Substitutions in a minibinder against NrdI

The starting design was a 64-residue minibinder that laid its first strand, its loops and one face of its helix against the bacterial protein NrdI. All structures and binding effects described here were computed, not measured.

Target sequence: MSRLVYFSSVSNNTQRFAERLDEASVRIPLRPRIEPMISVDEPYVLMLPTYGGGAVRTAVPKQVLAFLKHDPAHRELVRGIISSGNTNFGTAYCLASRVLSSKLAVPELYRFELLGTPEDTRKVNAGLARFWTTGQAEEIAITRAAHIAARTRQHALAG

Starting design: MIVIDFEYNYSLEGQNYYIVRVKDTDDPDGKTKEFRFRFSSFKKLKKNLKEVEKYVEKLERKKR

Backbone model:
Amino acid sequence: MSRLVYFSSVSNNTQRFAERLDEASVRIPLRPRIEPMISVDEPYVLMLPTYGGGAVRTAVPKQVLAFLKHDPAHRELVRGIISSGNTNFGTAYCLASRVLSSKLAVPELYRFELLGTPEDTRKVNAGLARFWTTGQAEEIAITRAAHIAARTRQHALAG
Amino acid sequence: MIVIDFEYNYSLEGQNYYIVRVKDTDDPDGKTKEFRFRFSSFKKLKKNLKEVEKYVEKLERKKR
Repeated sequence: MSRLVYFSSVSNNTQRFAERLDEASVRIPLRPRIEPMISVDEPYVLMLPTYGGGAVRTAVPKQVLAFLKHDPAHRELVRGIISSGNTNFGTAYCLASRVLSSKLAVPELYRFELLGTPEDTRKVNAGLARFWTTGQAEEIAITRAAHIAARTRQHALAG
Repeated sequence: MIVIDFEYNYSLEGQNYYIVRVKDTDDPDGKTKEFRFRFSSFKKLKKNLKEVEKYVEKLERKKR
């Protein structure tokens, strides 16, 4: 079964959207002292809110960064990103999502505002079903591996 | 240095393709070579990545 890993702030907007989806999901802990960091050992799609403010490092929730650092598998098993945001953030919002997608070498699969609409729910349900069953996730894994290999060569040459 | 970058134009609803850009940063007159590929089949995907690899090897031979 496909896996959806998500982070949701204290507003719970992203959690509410995740609860409307057919995909089984797991939440990245908001407070690690209360909940231990989750471990993921299968391919997954990452869903998160993005923060405004113009700076890439502040746009991605710290809990998501901690999740990705917790285990190398979490960076290697991601297959795509679904993000929520607020269109009032304009182009700064788009840059943060694009930079995260670039760092993980996976596509941005879908974007919705706040809690999402019933139409967003339909599209994401249908799209994720196709993503996992039609070979799309595997194509991403292959292209991602080629992209990462290219980065590794470039780092080695740069010292 | 030969820099290879991937860009995805992908969505759950849309057309899905990827762009591979290859640039030799040591060549001041060199242009970025851009390969635009659709996601279609694993056989085609492997061919597309091999095509990029061959181009990179060509550039590496020129640099010596």

Residues numbered up to 64 belong to the binder, and all higher numbers used here belong to the target. The binder's first strand ran from the target helix bearing A146 to Q154 toward the loop around P107. Beyond it, L12 sat among L109, V124 and L128, while F39 and the binder's helix faced the stretch from E138 to A146.

The first mutant combined F6N and E13W. F6 had rested on A146 and H147, and E13 had formed a salt bridge with K123. Predicted engagement with the target faded. No reliable pose emerged, so contacts could not explain the loss, and the start remained the working design.

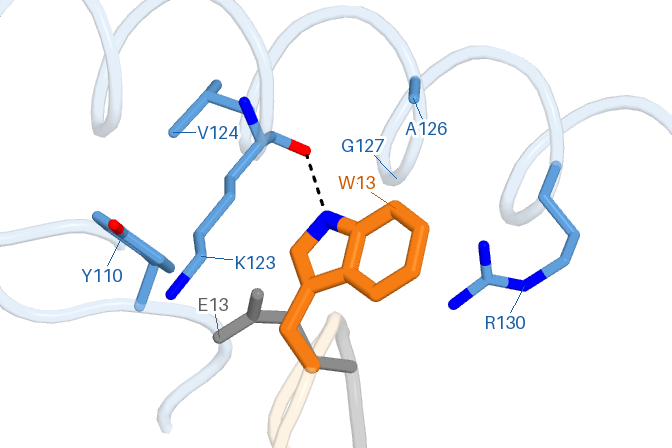
E13W is shown near target K123 and R130, with the old side chain gray, the new one orange and target residues blue. The close-ups each come from a single predicted structure, whose polar contacts are dashed; a bond that most other predictions lack is treated as absent in the text.

F42K changed a helix phenylalanine that lay against E138, E139 and I142. Computed affinity increased greatly. The lysine kept contact with I142 and formed a salt bridge with E138, suggesting that a positive charge suited this acidic patch better than a ring. This mutant became the working design.

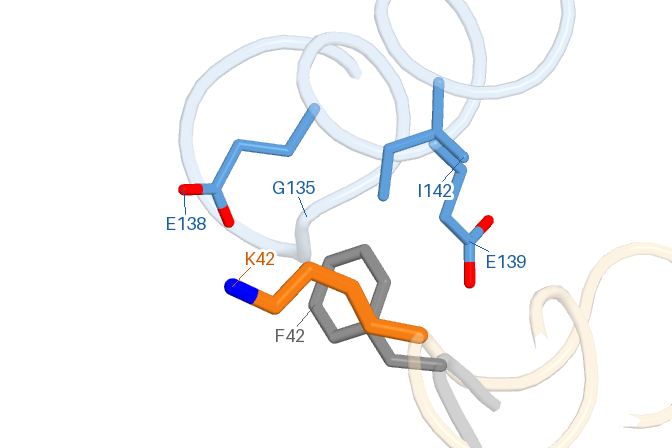
F42K is shown with target E138, E139 and I142.

Y8F removed the hydroxyl from a first-strand tyrosine that touched V106, P107 and I140 and hydrogen-bonded to T143 and the A105 backbone. The binder was predicted to bind far less avidly. Phenylalanine kept the nonpolar contacts but neither hydrogen bond, so the hydroxyl probably helped anchor the strand.

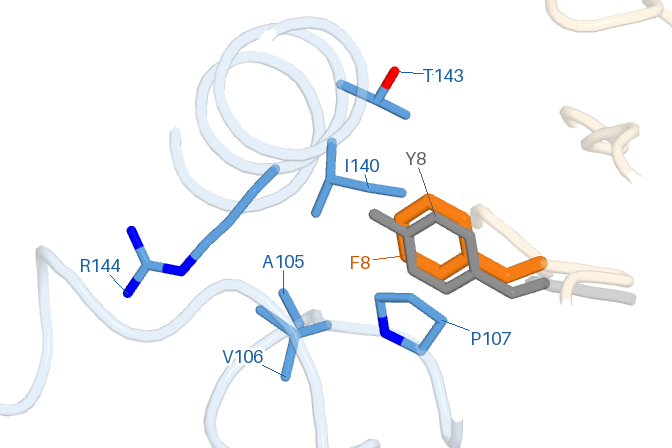
Y8F is shown with target A105, P107, I140 and T143.

F39A shortened a loop residue that leaned on E139, I140 and T143. Carrying it, the binder was expected to attach much less firmly. Alanine only grazed E139, probably leaving empty the space the ring had filled.

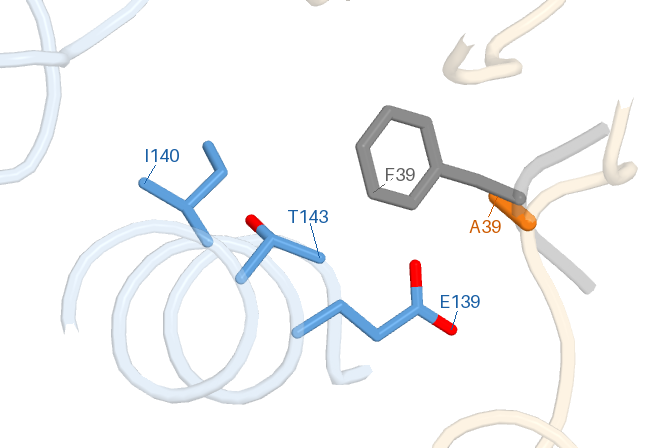
F39A is shown with target E139, I140 and T143.

D5Y, Y10W and S41Y came together. In the first strand, D5 had hydrogen-bonded to H147, and Y10 to Q136 while touching P107, L109, F131 and I140. The loop backbone at S41 had bonded to E139. The modelled effect was strongly unfavorable. Y5 made no lasting contact, W10 lost F131, and Y41 kept its backbone bond. Added bulk may have been the trouble, but no substitution could be singled out.

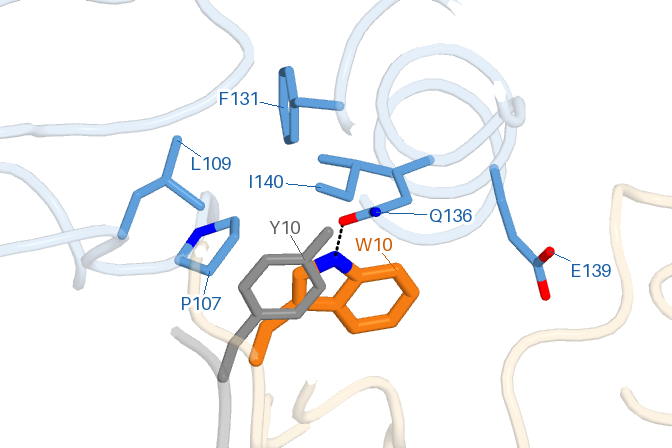
Y10W is shown with target P107, L109, F131 and Q136.

Y10M replaced that same tyrosine on its own. The mutant appeared to match the working design in predicted binding and was not kept. Methionine reached the same nonpolar residues without the Q136 hydrogen bond, implying that neither the ring nor that bond was essential.

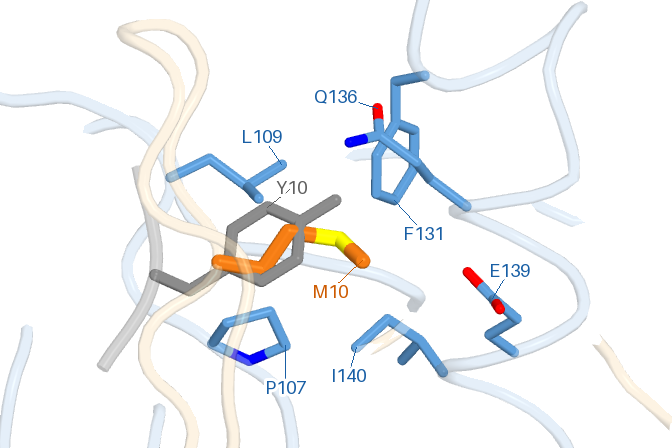
Y10M is shown with target P107, L109, F131 and I140.

The next mutant carried V3E, L12F and R64K. V3 had touched Q154, the loop residue L12 had nestled against L109, V124, G127 and L128, and the terminal R64 had no stable partner. Predicted engagement faded sharply. E3 scarcely reached Q154 and K64 stayed free, while F12 kept the backbone bonds to L109 and R130 and added I82, Y110 and F131. The extra contacts may have reflected crowding.

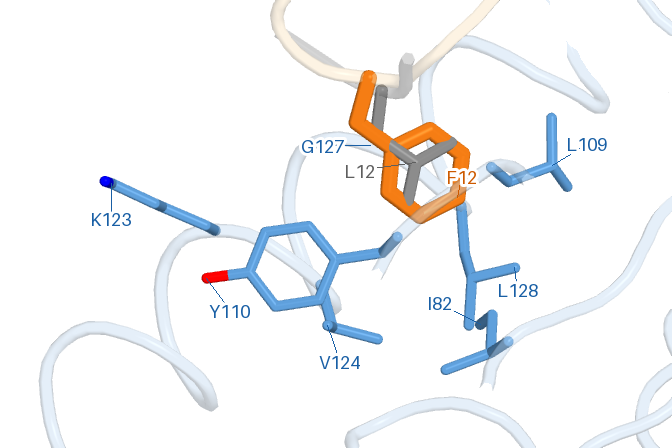
L12F is shown with target I82, L109, Y110 and L128.

L12F was then paired with V3T, altering the same leucine and the strand valine beside Q154. Computed affinity fell far below that of the working design. F12 again reached I82 and Y110, and T3 only brushed Q154. An oversized ring was a plausible common cause, although both mutants also made position 3 polar.

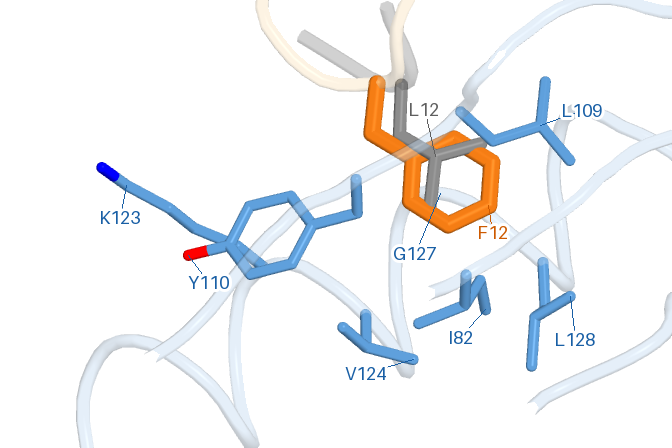
L12F is shown with target Y110, V124, G127 and L128.

D5P and F6Y altered strand neighbors that both met H147, with F6 also covering A146. The binder was predicted to bind much less avidly. P5 lost the hydrogen bond, Y6 traded A146 for T143, and the strand's beginning lost contacts with A150 and Q154. Proline may have distorted the strand, though the new hydroxyl could also have contributed.

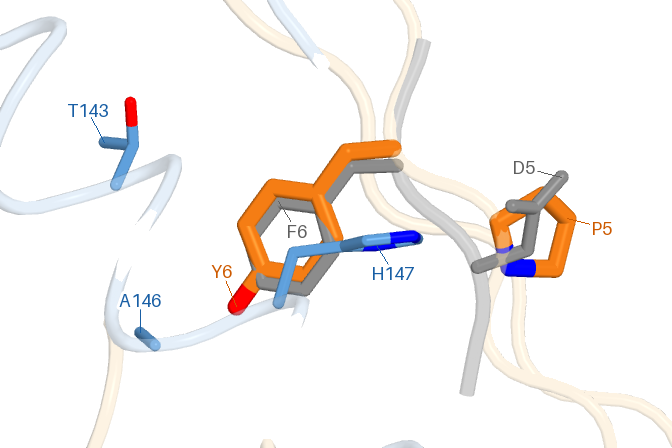
F6Y and D5P are shown with target T143, A146 and H147.

Y8I and L49I replaced the tyrosine bonded to A105 and T143 and a helix leucine resting on A146. Attachment was expected to be far less firm. I49 still met A146, but I8 touched only P107 and T143, without hydrogen bonds. Given Y8F, losing the tyrosine was the likelier cause.

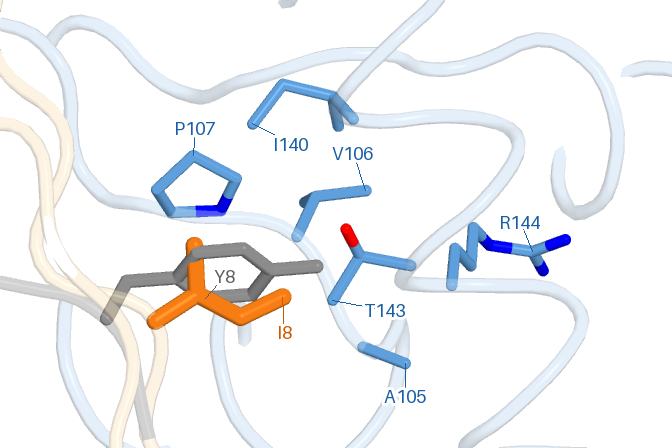
Y8I is shown with target A105, V106, P107 and T143.

I4H changed a strand residue that lay on A150 and bonded through its backbone to Q154. The predicted effect was unfavorable. Histidine kept both interactions, so the contacts did not explain the result; the small nonpolar A150 may simply have preferred an aliphatic neighbor.

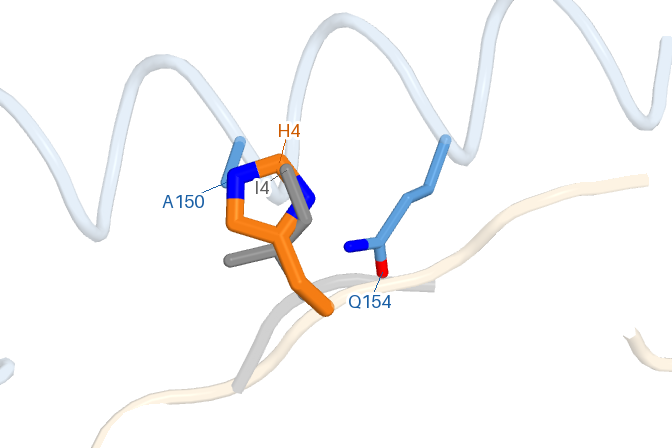
I4H is shown with target A150 and Q154.

Y18F and S40G changed a second-strand tyrosine touching T143 and a loop serine that skimmed E139. In the model, this mutant outbound the working design. F18 stayed on T143, G40 made a backbone hydrogen bond to E139, and F6 and Y8 also settled against T143. Glycine's flexibility may have helped the loop fit, but the substitutions were not tested apart. Both were carried forward.

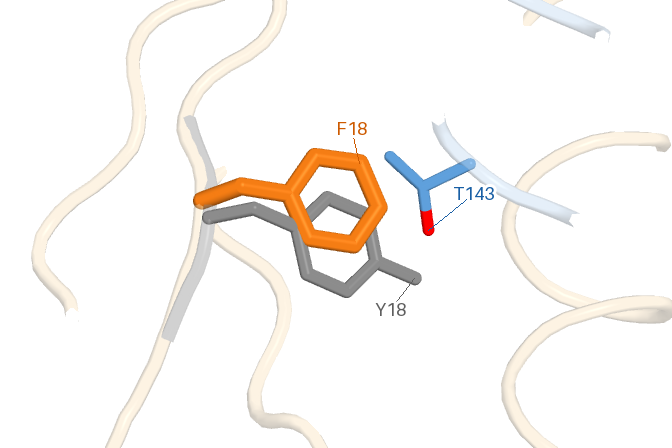
Y18F is shown with target T143.

V3Y and L45K replaced a valine now only brushing Q154 and a helix leucine against E139 and I142. Predicted engagement weakened. Y3 lay against Q154 and K45 formed a salt bridge with E139, but F6, Y8 and F39 lost their packing against T143. Those losses may have outweighed the new charge pair.

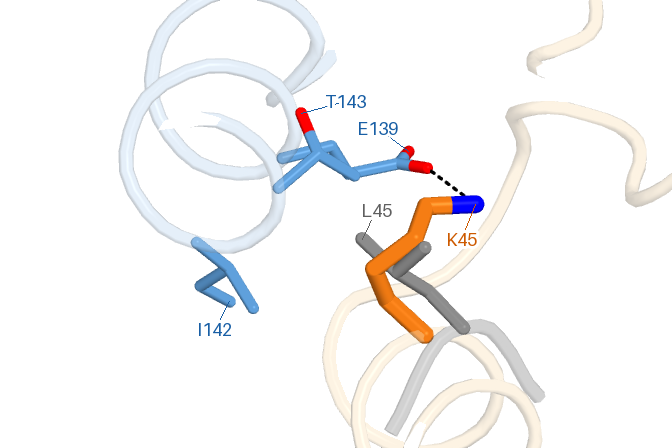
L45K is shown with target E139, I142 and T143.

L45M and L49V changed the helix leucines facing E139 and I142, and A146, respectively. Computed affinity was about maintained, and the working design stayed as it was. M45 shifted to T143 and V49 kept A146, suggesting some latitude in side-chain shape along this helix.

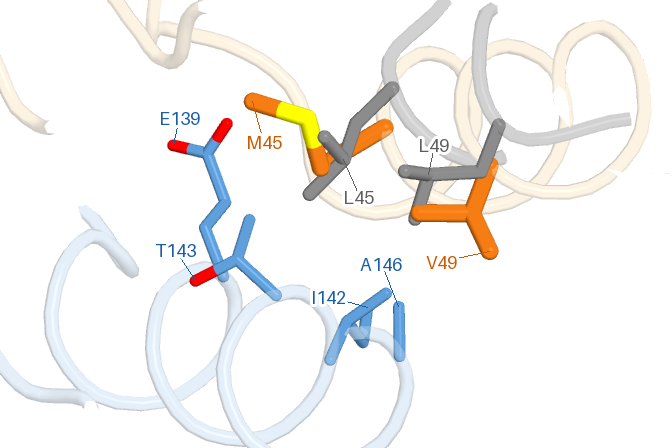
L45M and L49V are shown with target E139, I142, T143 and A146.

Y10V, L45T and E60A followed. Y10 had spanned P107, L109, F131 and I140 and bonded to Q136, L45 had touched E139 and I142, and the helix residue E60 had formed a salt bridge with R153. The binder was predicted to bind more avidly. V10 kept P107 and L109, T45 hydrogen-bonded to E139, and A60 left the interface. Meanwhile L12 reached I82, and Y8 bonded to H147 instead of A105. Smaller side chains may have let the binder reseat itself, with no one substitution clearly responsible. All three entered the working design.

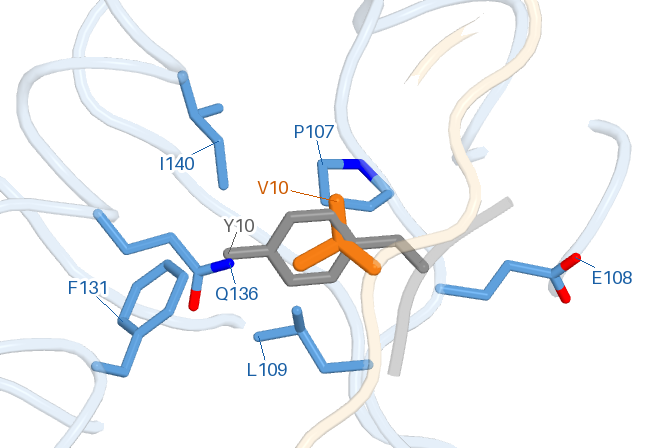
Y10V is shown with target P107, L109, F131 and Q136.

F39V replaced the loop ring that now lay on E139 and T143. The binder was expected to hold on much less firmly. Valine met Q136 and E139 but missed T143, and V10 lost L109. As with alanine, a small side chain seemed unable to stand in for the ring.

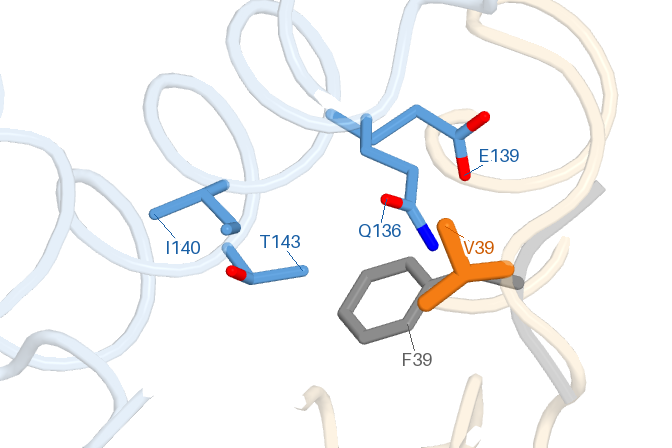
F39V is shown with target Q136, E139 and T143.

Y8T, S41A and K46W came as a set. Y8 had touched A105 through P107 and bonded to H147, the S41 backbone had bonded to E139, and K46 in the helix had leaned on I142. The computed effect was strongly unfavorable. No dependable pose was available to explain it, though it agreed with the other replacements of Y8.

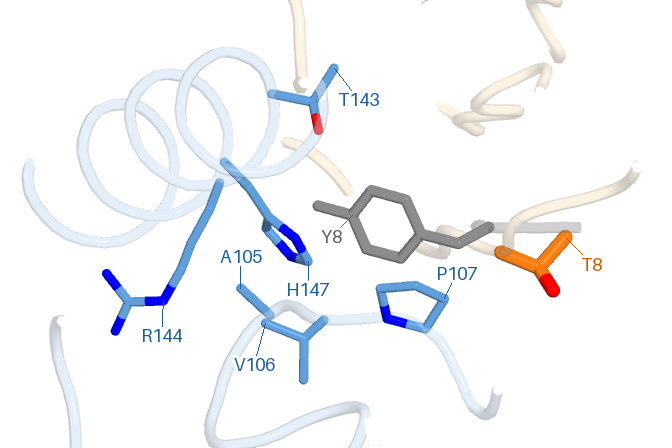
Y8T, laid onto the earlier design's pose, is shown with target A105, P107 and H147.

F6N and E13D altered the ring on A146 and H147 and the loop glutamate that touched Y110 and paired with K123. In predicted binding, the mutant fell far short of the working design. D13 kept its partners and salt bridge, whereas N6 lost A146 and Y8 moved off H147. Loss of the ring was the likelier cause, though F6N was never tested alone.

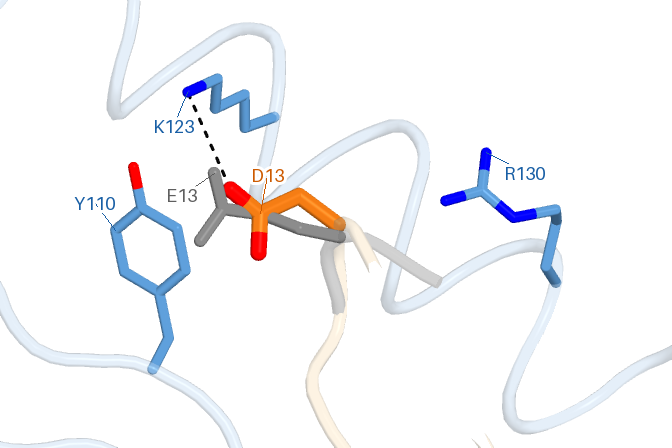
E13D is shown with target Y110, K123 and R130.

The best design overall carried Y10V, Y18F, S40G, F42K, L45T and E60A, and was predicted to bind far better than the start, in a confidently modelled pose.

Final design: MIVIDFEYNVSLEGQNYFIVRVKDTDDPDGKTKEFRFRFGSKKKTKKNLKEVEKYVEKLARKKR

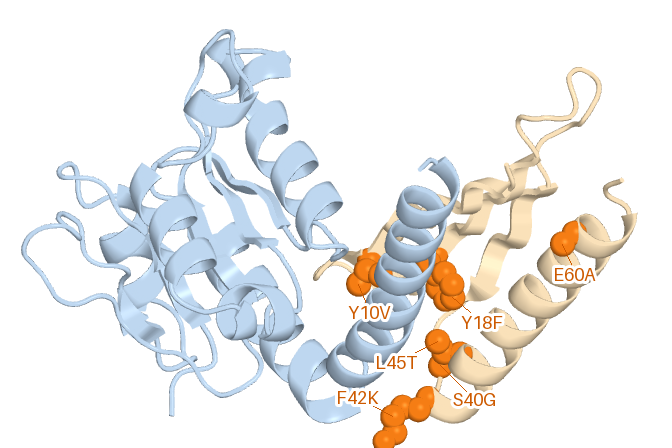
The final complex is shown with the target pale blue, the binder pale orange and the side chains that differ from the start as orange spheres.

Taken together, the predictions favored a lysine at binder position 42 beside E138, a tyrosine at 8 with its hydroxyl available for hydrogen bonding, a phenylalanine at 39 over E139 and T143, and isoleucine over histidine at 4. With less certainty, because the evidence came from combined substitutions, they favored phenylalanine at 6 and 18, leucine at 12, glycine at 40, and valine at 10 together with threonine at 45 and alanine at 60. They argued against shrinking F39 or replacing Y8, and more tentatively against proline in the first strand, a polar residue at 6 or added bulk at 10 and 12. Extra contacts or a new salt bridge did not by themselves ensure stronger predicted binding.